# Nanobody recognition of a helical surface on a TetR-type protein

The target is an HTH tetR-type domain-containing protein, from a family known for regulating bacterial transcription. The site considered here consists of two helical stretches and a short loop.

Target sequence: MTPEPIERPAEAEATRRVGRPRRDQHELLAAAAAVFVEHGVDAPVRVIAARAGVGMGTIYRHFPTRAELVVAVYRHQVEACAEAGPRLLAESATAEAALRAWVALFVEFLVTKHGLAGALRGDNAGSDALHGYFVDRLVPVCGSLLDAARAERGPSSAGQPVVNGYSLLKGIGNLCIGAAGDSDYDADQLVQALVSGALAGISST

Starting nanobody (VHH): QLQLVESGGGLVQAGGSMRLSCAASRNIDDYIMGWHRQAPGKQRELVAKILDEIIVYADSVKGRFTISRDNTKNTVYLQMNSLKVEDTAVYYCAAVPEGSFRYYWGQGTQVTVSS

In silico complex, binder last:
């Protein structure tokens, strides 16, 4: 069930965002995301303010409505997931290890994404735009990590079809559906099997 | 666009040392630079990589090999000490732009360690 609450507040929103320092907003959104994970997306603004070390007025100046805060947290979490890709590649012993670590972060993000999407009920256009943003930002990262892992293995099956980043990411997302509350369903193990399959390639027989 | 040229490979006796160099055709400040190797009949494997202060070594070479870079010369080095027959491989220089995942590879240089 997809939440849909936002109307288009175009003029005021655009004016407010221009020229503001992104550093302070980044830390505020990280605090808000942590609070939403711990206390749910309905958490009081005062809890976010306390976590961020700012007054509630600071939060309301940046995000006049809860919907605006939720959208900003959603975008922030997507960017954090996207930015983790290159960092994990630099830090990990192999590109395959980086891909697997990134997939773990993505699975964690899916839990957060579901809660945030629920908070936006009643705004189909806003939800569709966020989903589009999510796909546009994360599919290239997934595909690129997959390609990096293949490049490190060296040439294997030239000209053979391979699982692309969109299919892998969508497959991971689908495997995670229904995992919460079902102790007999081990989505994490299936996700790892899917990653292994995507890296194995297709036989040339 | 980015071109990588390895040098310094050759024949060396076990227990010896060798230094590989990789000259880049342009500035490498924002690249993950690395060395990979491929022995006959084996898959290519990471040897070492470097980005700023982040340095990663394969377990098989820790304590024996040292990666370094000189960004003013756009050059990456691999110092290989206490060489073993198992280190025999073609060694490739690799570059990956930070924030991108496109690999650039050198032509490779043969390292042969004889007993």
């Amino acid at each position: 069930m997809t939440p849909e609450p936002i109307e288009r507040p175009a003029e005021a929103e655009a004016t407010r965002r221009v020229g503001r320092p992104r550093r302070d907003q980044h830390e505020l959104l990280a605090a808000a995301a942590a609070v939403f994970v711990e206390h749910g997306v309905d958490a009081p603004v005062r809890v976010i303010a306390a976590r961020a070390g700012v007054g509630m007025g600071t939060i309301y100046r940046h995000f006049p409505t809860r919907a605006e805060l939720v959208v900003a947290v959603y975008r922030h979490q997507v960017e954090a997931c996207a930015e983790a890709g290159p960092r994990l590649l630099a830090e990990s012993a192999t590109a395959e290890a980086a891909l697997r670590a990134w997939v773990a972060l993505f699975v964690e993000f899916l839990v957060t994404k579901h809660g945030l999407a629920g908070a936006l009920r009643g705004d189909n256009a806003g939800s569709d735009a966020l989903h589009g943003y999510f796909v546009d930002r994360l599919v290239p990262v997934c595909g690129s990590l997959l390609d990096a892992a293949r490049a490190e293995r060296g040439p294997s099956s030239a000209g053979q079809p391979v699982v692309n980043g969109y299919s892998l990411l969508k497959g991971i997302g689908n495997l995670c559906i229904g995992a919460a509350g079902d102790s007999d369903y081990d989505a994490d193990q299936l996700v790892q099997a899917l990653v292994s399959g995507a890296l194995a390639g297709i036989s040339s027989t | 666009q980015l071109q990588l040229v390895e040098s310094g490979g050759g024949l060396v006796q076990a227990g010896g040392s060798m230094r590989l160099s990789c000259a880049a055709s342009r500035n490498i400040d924002d690249y993950i630079m690395g060395w990979h190797r491929q022995a006959p009949g084996k898959q290519r494997e990471l040897v070492a990589k470097i980005l700023d202060e982040i340095i990663v070594y394969a377990d098989s070479v820790k304590g024996r090999f040292t990666i370094s870079r000189d960004n003013t010369k756009n050059t990456v080095y691999l110092q290989m000490n206490s060489l073993k027959v198992e280190d025999t491989a073609v060694y490739y220089c690799a570059a990956v732009p930070e924030g991108s995942f496109r690999y650039y590879w050198g032509q490779g240089t043969q390292v042969t360690v004889s007993s």

Residues are numbered sequentially along each chain, not by an antibody scheme. One side of the target site runs from Gly85 to Ala95, including loop residues Ser92 and Ala93, and the other from Ser144 to Glu152.

Every structure and outcome here reflects how a predictive model sees the interface, and none comes from an experiment. Each round makes one swap in the working design, the best variant so far, and is judged against it.

## Side chains across the three binding loops

Round 1 makes p.Ile32Glu in the nanobody's CDR1, which is computed to be unfavorable. A branched hydrocarbon gives way to a carboxylate that is costly to bury. Neither the starting design nor the variant can be placed reliably on the target, however, so no particular contact explains the result.

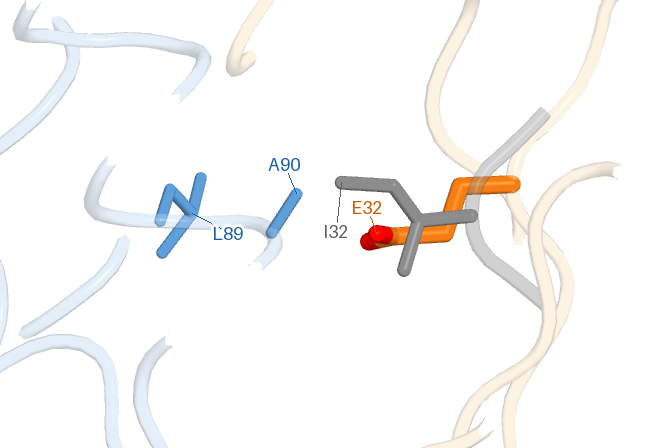
The p.Ile32Glu swap, with the old side chain in gray, the new one in orange, and target Leu89 and Ala90 in blue. Each close-up shows one of several predicted models, with close polar atoms joined by dashes; only those that persist from model to model count as bonds in the text.

In round 2, p.Ile54Tyr in CDR2 is disfavored by the calculation. Tyrosine brings a broad ring and a hydroxyl in place of a compact aliphatic group. The binding geometry is uncertain both before and after.

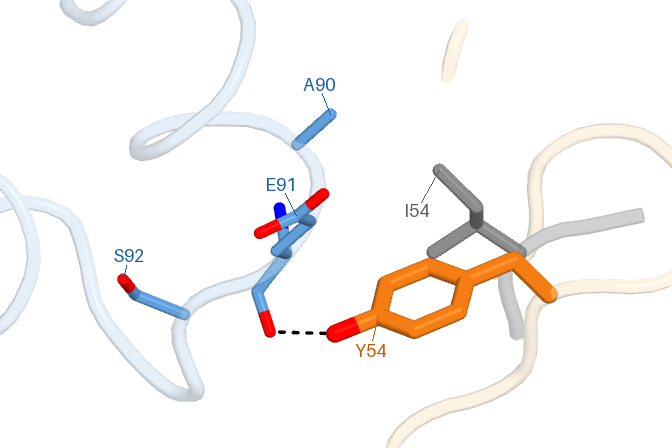
The p.Ile54Tyr swap beside target Ala90, Glu91 and Ser92.

Round 3 returns to CDR1 with p.Ile32Ala, and this is computed to be unfavorable. Trimming the side chain to a methyl group may remove useful nonpolar surface, though there is no dependable pose to confirm it.

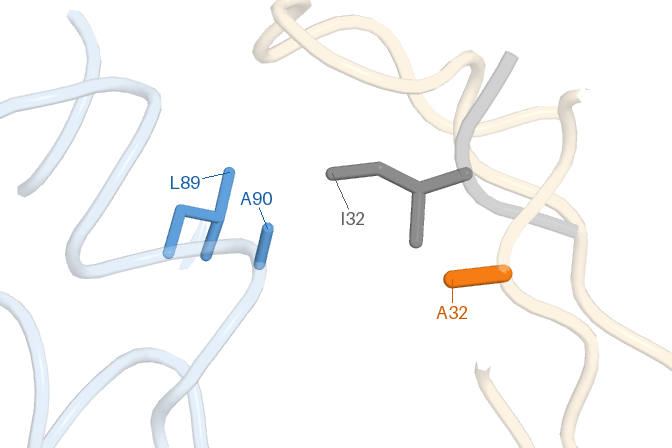
Target Leu89 and Ala90 with the p.Ile32Ala swap.

The swap in round 4, p.Ile54Phe, is disfavored by the calculation. The complex remains poorly defined, but since phenylalanine lacks tyrosine's hydroxyl, that group alone is unlikely to explain round 2.

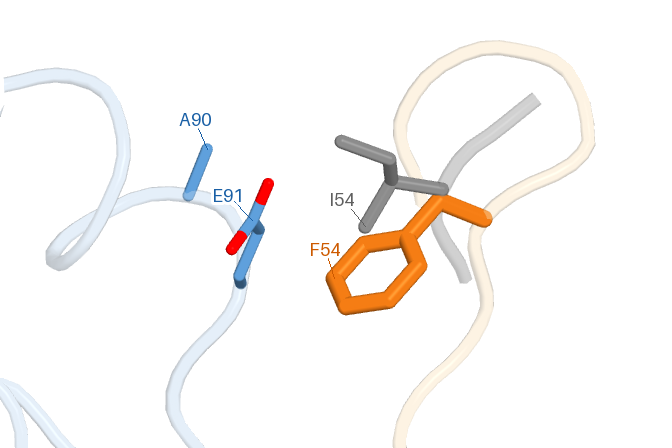
The p.Ile54Phe swap near target Ala90 and Glu91.

Round 5 moves to CDR3, where p.Phe101His is computed to be unfavorable. Histidine keeps a flat ring but is smaller and more polar. Reduced hydrophobicity is a possible cause, with no settled contacts to support it.

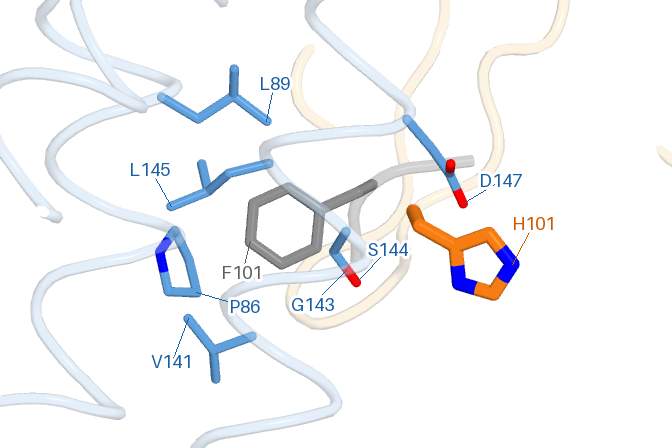
The p.Phe101His swap among target residues including Pro86, Leu89, Ser144 and Leu145.

In round 6, p.Tyr103Arg, also in CDR3, is disfavored by the calculation. A flexible, positively charged chain replaces the phenol ring, and the nanobody's placement stays unresolved.

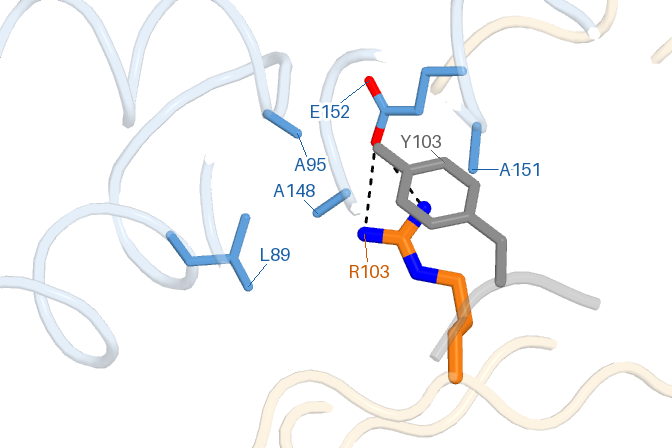
The p.Tyr103Arg swap with target Leu89, Ala95, Ala148, Ala151 and Glu152.

Round 7 tests p.Phe101Val, which is computed to be unfavorable. Valine is nonpolar but short, so hydrophobic character alone appears insufficient here. Neither version has a trustworthy orientation on the target.

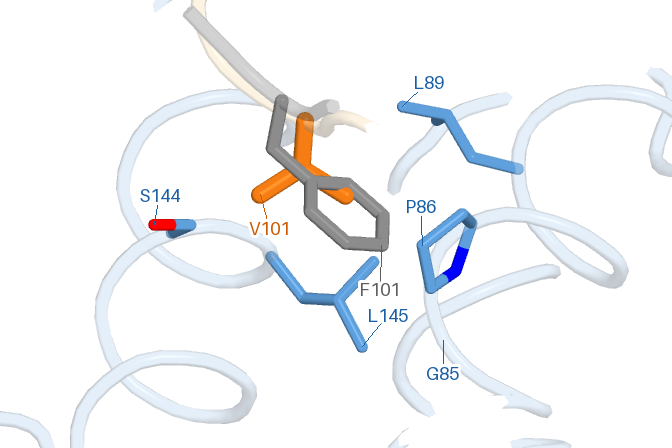
The p.Phe101Val swap, with the old binder laid onto the new pose, near target Gly85, Pro86, Leu89, Ser144 and Leu145.

The p.Ile32Trp swap of round 8 is disfavored by the calculation. The pose is again uncertain, but charged, small and bulky replacements all rank below isoleucine, suggesting a preference for a medium-sized aliphatic group.

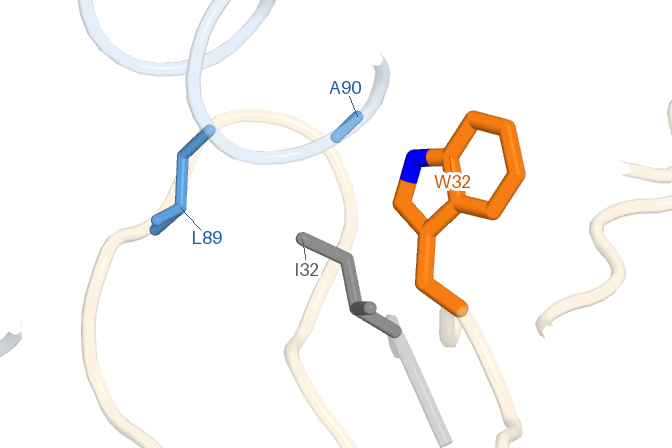
The p.Ile32Trp swap alongside target Leu89 and Ala90.

Round 9 brings p.Phe101Ala, and it is computed to be unfavorable. As with valine, the side chain may lack reach, an inference made without a reliable complex. The starting sequence remains the working design.

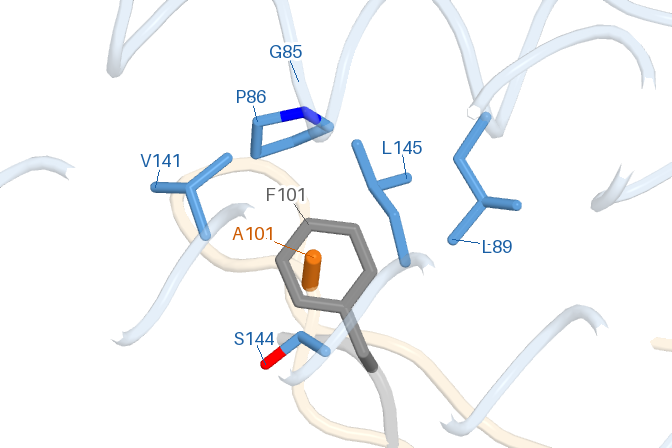
The p.Phe101Ala swap with target residues including Pro86, Leu89, Ser144 and Leu145.

## The middle of CDR3 and the CDR2 edge

In round 10, p.Ser100Asn in CDR3 is computed to be favorable. The nanobody now takes a defined position, with its Asn100 just grazing target Ser144. So light a contact hardly explains the gain, and the amide may instead help the loop adopt a suitable turn. The swap enters the working design.

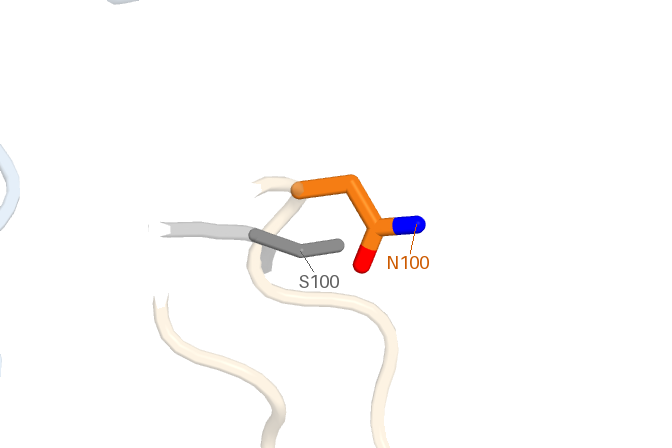
The p.Ser100Asn swap, with no target residue close enough to be drawn.

Round 11 makes p.Ile54Met, which is disfavored by the calculation. Binder Ile54 brushes target Ala90, whereas the methionine variant has no dependable placement. Both residues are nonpolar, so the difference may lie in isoleucine's compact, branched shape, which the two aromatic replacements also lack.

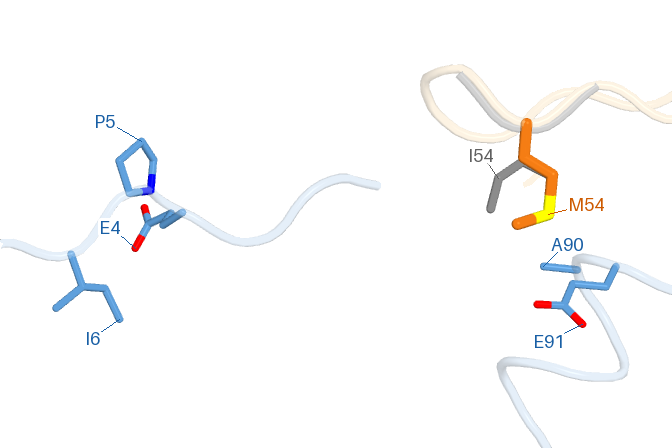
The p.Ile54Met swap with target Glu4, Pro5, Ile6, Ala90 and Glu91.

The CDR3 swap in round 12, p.Gly99Ser, is favored by the calculation. Neither residue keeps a consistent contact with the target, so any explanation is indirect. Serine allows fewer backbone conformations than glycine and may steady the loop. The working design now carries p.Gly99Ser+p.Ser100Asn.

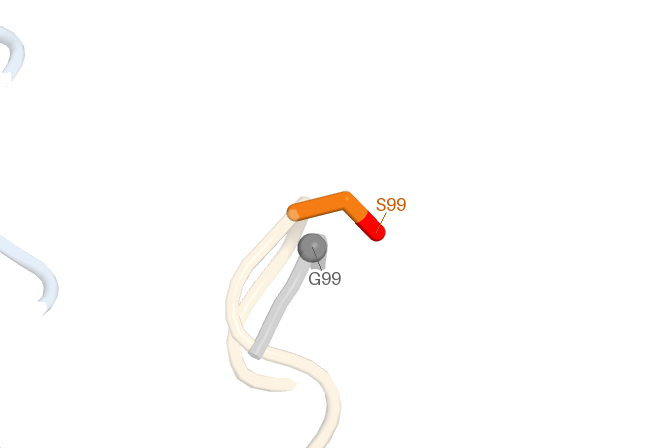
The p.Gly99Ser swap, with no target residue near enough to appear.

## CDR2 and the target's short loop

In round 13, p.Lys49Thr is computed to be strongly unfavorable. Binder Lys49, in CDR2, hydrogen-bonds to the backbone of target Leu89 and Ser92, where a helix gives way to the loop. Carbonyl oxygens at a helix end make good partners for a lysine ammonium group. Threonine is uncharged and probably too short to reach them, and the variant loses its defined pose.

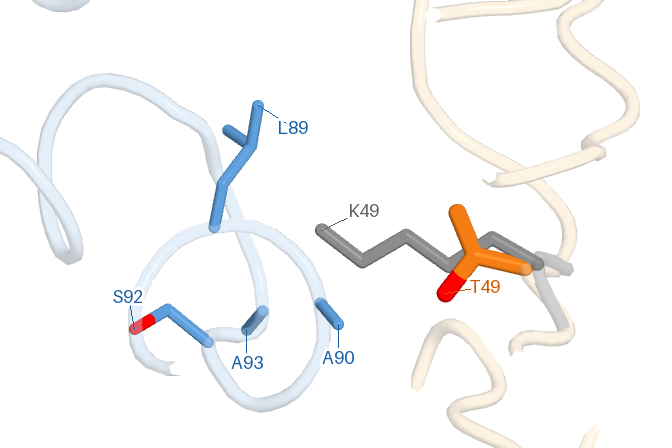
The p.Lys49Thr variant laid onto the earlier design's pose, with target Leu89, Ala90, Ser92 and Ala93.

Round 14 introduces p.Ile54His, and the swap is disfavored by the calculation. In the current working design, Ile54 rests against target Ala90 and Glu91. Histidine makes no lasting contact, and binder Val56 also loses its packing against Glu91. Together with tyrosine, phenylalanine and methionine, this suggests that the surface suits a compact, branched hydrocarbon.

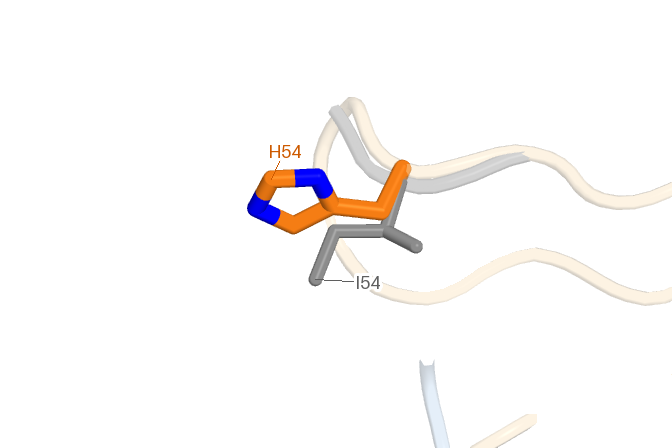
The p.Ile54His swap, with the old binder laid onto the new pose and no target residue close enough to be drawn.

## CDR3 and the two helices

The swap in round 15, p.Tyr103Asn, is heavily disfavored by the calculation. Binder Tyr103 lies against target Ala148, Ala151 and Glu152 and forms a hydrogen bond to Glu152. Small alanine side chains leave room for a ring to settle along a helix. Asparagine can form hydrogen bonds but lacks the ring's area and reach, which may be why the variant can no longer be placed reliably.

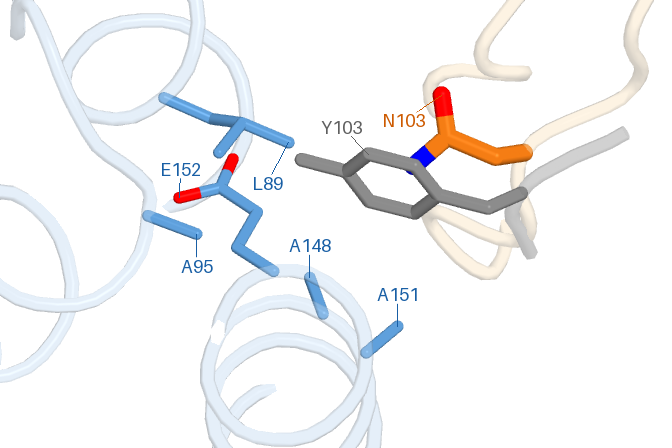
The p.Tyr103Asn swap beside target Leu89, Ala95, Ala148, Ala151 and Glu152.

Round 16 tests p.Phe101Leu, which is computed to be favorable. Binder Phe101 packs against target Gly85, Pro86, Leu89, Ser144 and Leu145, and leucine keeps all of these except Gly85. The gain therefore seems to come from fit rather than added contacts. Leucine may sit between the helices more easily than a rigid ring, while reaching farther than valine or alanine and avoiding histidine's polarity. Those three swaps belong to the starting background, so the comparison is imperfect. Leu101 joins the working design.

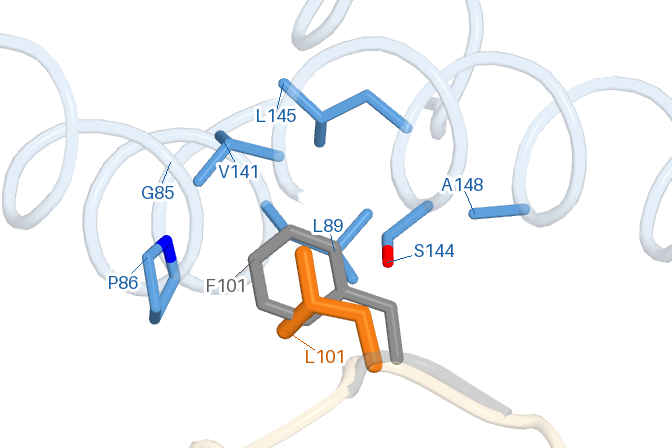
The p.Phe101Leu swap among target residues including Gly85, Pro86, Leu89, Ser144 and Leu145.

In round 17, p.Glu98Asp is disfavored by the calculation. The binder side chain keeps its charge and shortens by one methylene, and both versions make only glancing contact with target Pro86. The contacts do not account for the difference.

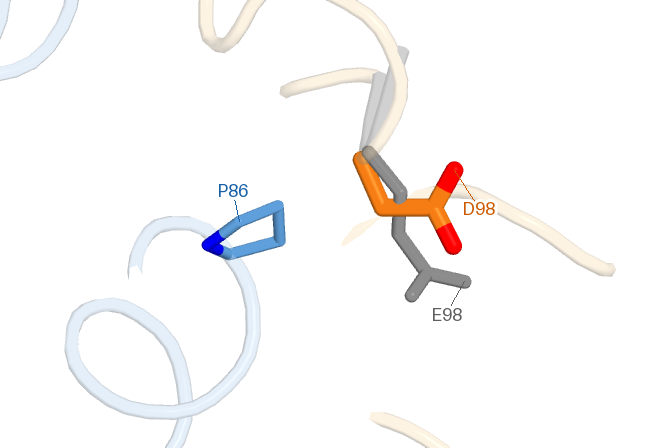
The p.Glu98Asp swap next to target Pro86.

Round 18 makes p.Val96Leu, and it is computed to be strongly unfavorable. Binder Val96 only skims target Leu89, while leucine packs against it, so fuller contact accompanies a much poorer result. The larger side chain may crowd a target residue that binder Lys49 and Leu101 already engage, or it may distort the base of CDR3. Valine is retained.

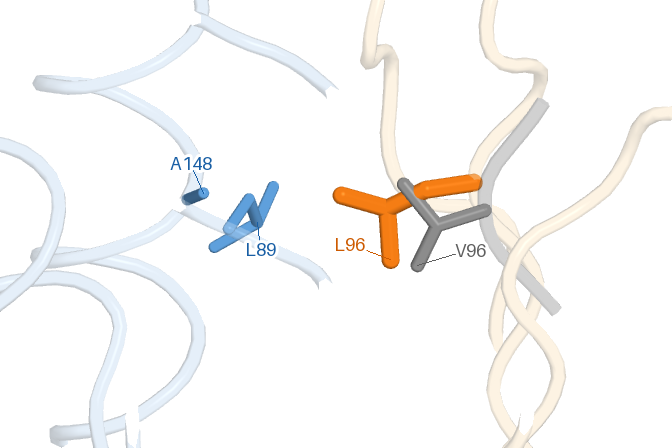
The p.Val96Leu swap with target Leu89 and Ala148.

## The assembled interface

The best design in the series is the round 16 variant, p.Gly99Ser+p.Ser100Asn+p.Phe101Leu. It ranks far above the starting design, and its interface is predicted with confidence.

Final sequence: QLQLVESGGGLVQAGGSMRLSCAASRNIDDYIMGWHRQAPGKQRELVAKILDEIIVYADSVKGRFTISRDNTKNTVYLQMNSLKVEDTAVYYCAAVPESNLRYYWGQGTQVTVSS

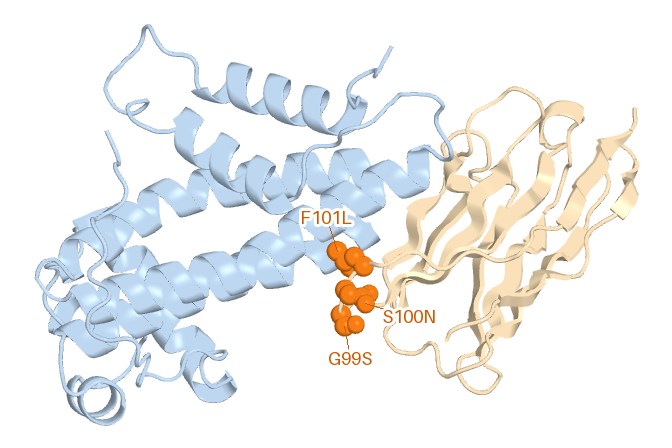
The whole final complex, with the target in pale blue, the binder in pale orange, and the side chains of p.Gly99Ser+p.Ser100Asn+p.Phe101Leu as orange spheres.

The predictions favor a binder that covers the nonpolar surface around target Leu89 and places hydrogen bonds at its borders. In CDR3, Leu101 spans the two helices, meeting target Pro86, Leu89, Ser144 and Leu145. Binder Tyr103 supplies a ring for target Ala148 and Ala151 and a hydrogen bond to Glu152. Binder Ser99 and Asn100 are preferred, perhaps for the loop shape they support, and in the final model the hydrogen bond between Asn100 and target Ser144 involves backbone.

Elsewhere on the binder, the predictions favor a long, positively charged donor at position 49, where lysine reaches the backbone of target Leu89 and Ser92. Branched aliphatic residues surround it: Ile32 meets target Leu89 and Ala90, and Ile54 meets Ala90 and Glu91. Binder Leu51, Val56 and framework His36 pack against target Ala90, Glu91 and Glu152 respectively, although no swap tests them.

The changes the calculation disfavors most are shortening binder Lys49 to threonine, exchanging Tyr103 for asparagine and enlarging Val96 to leucine. It also argues against charge or a large change in size at position 32, rings or methionine at 54, aspartate at 98, short or polar side chains at 101, and arginine at 103. Across this site, the predictions favor side chains of matching length and shape over added bulk.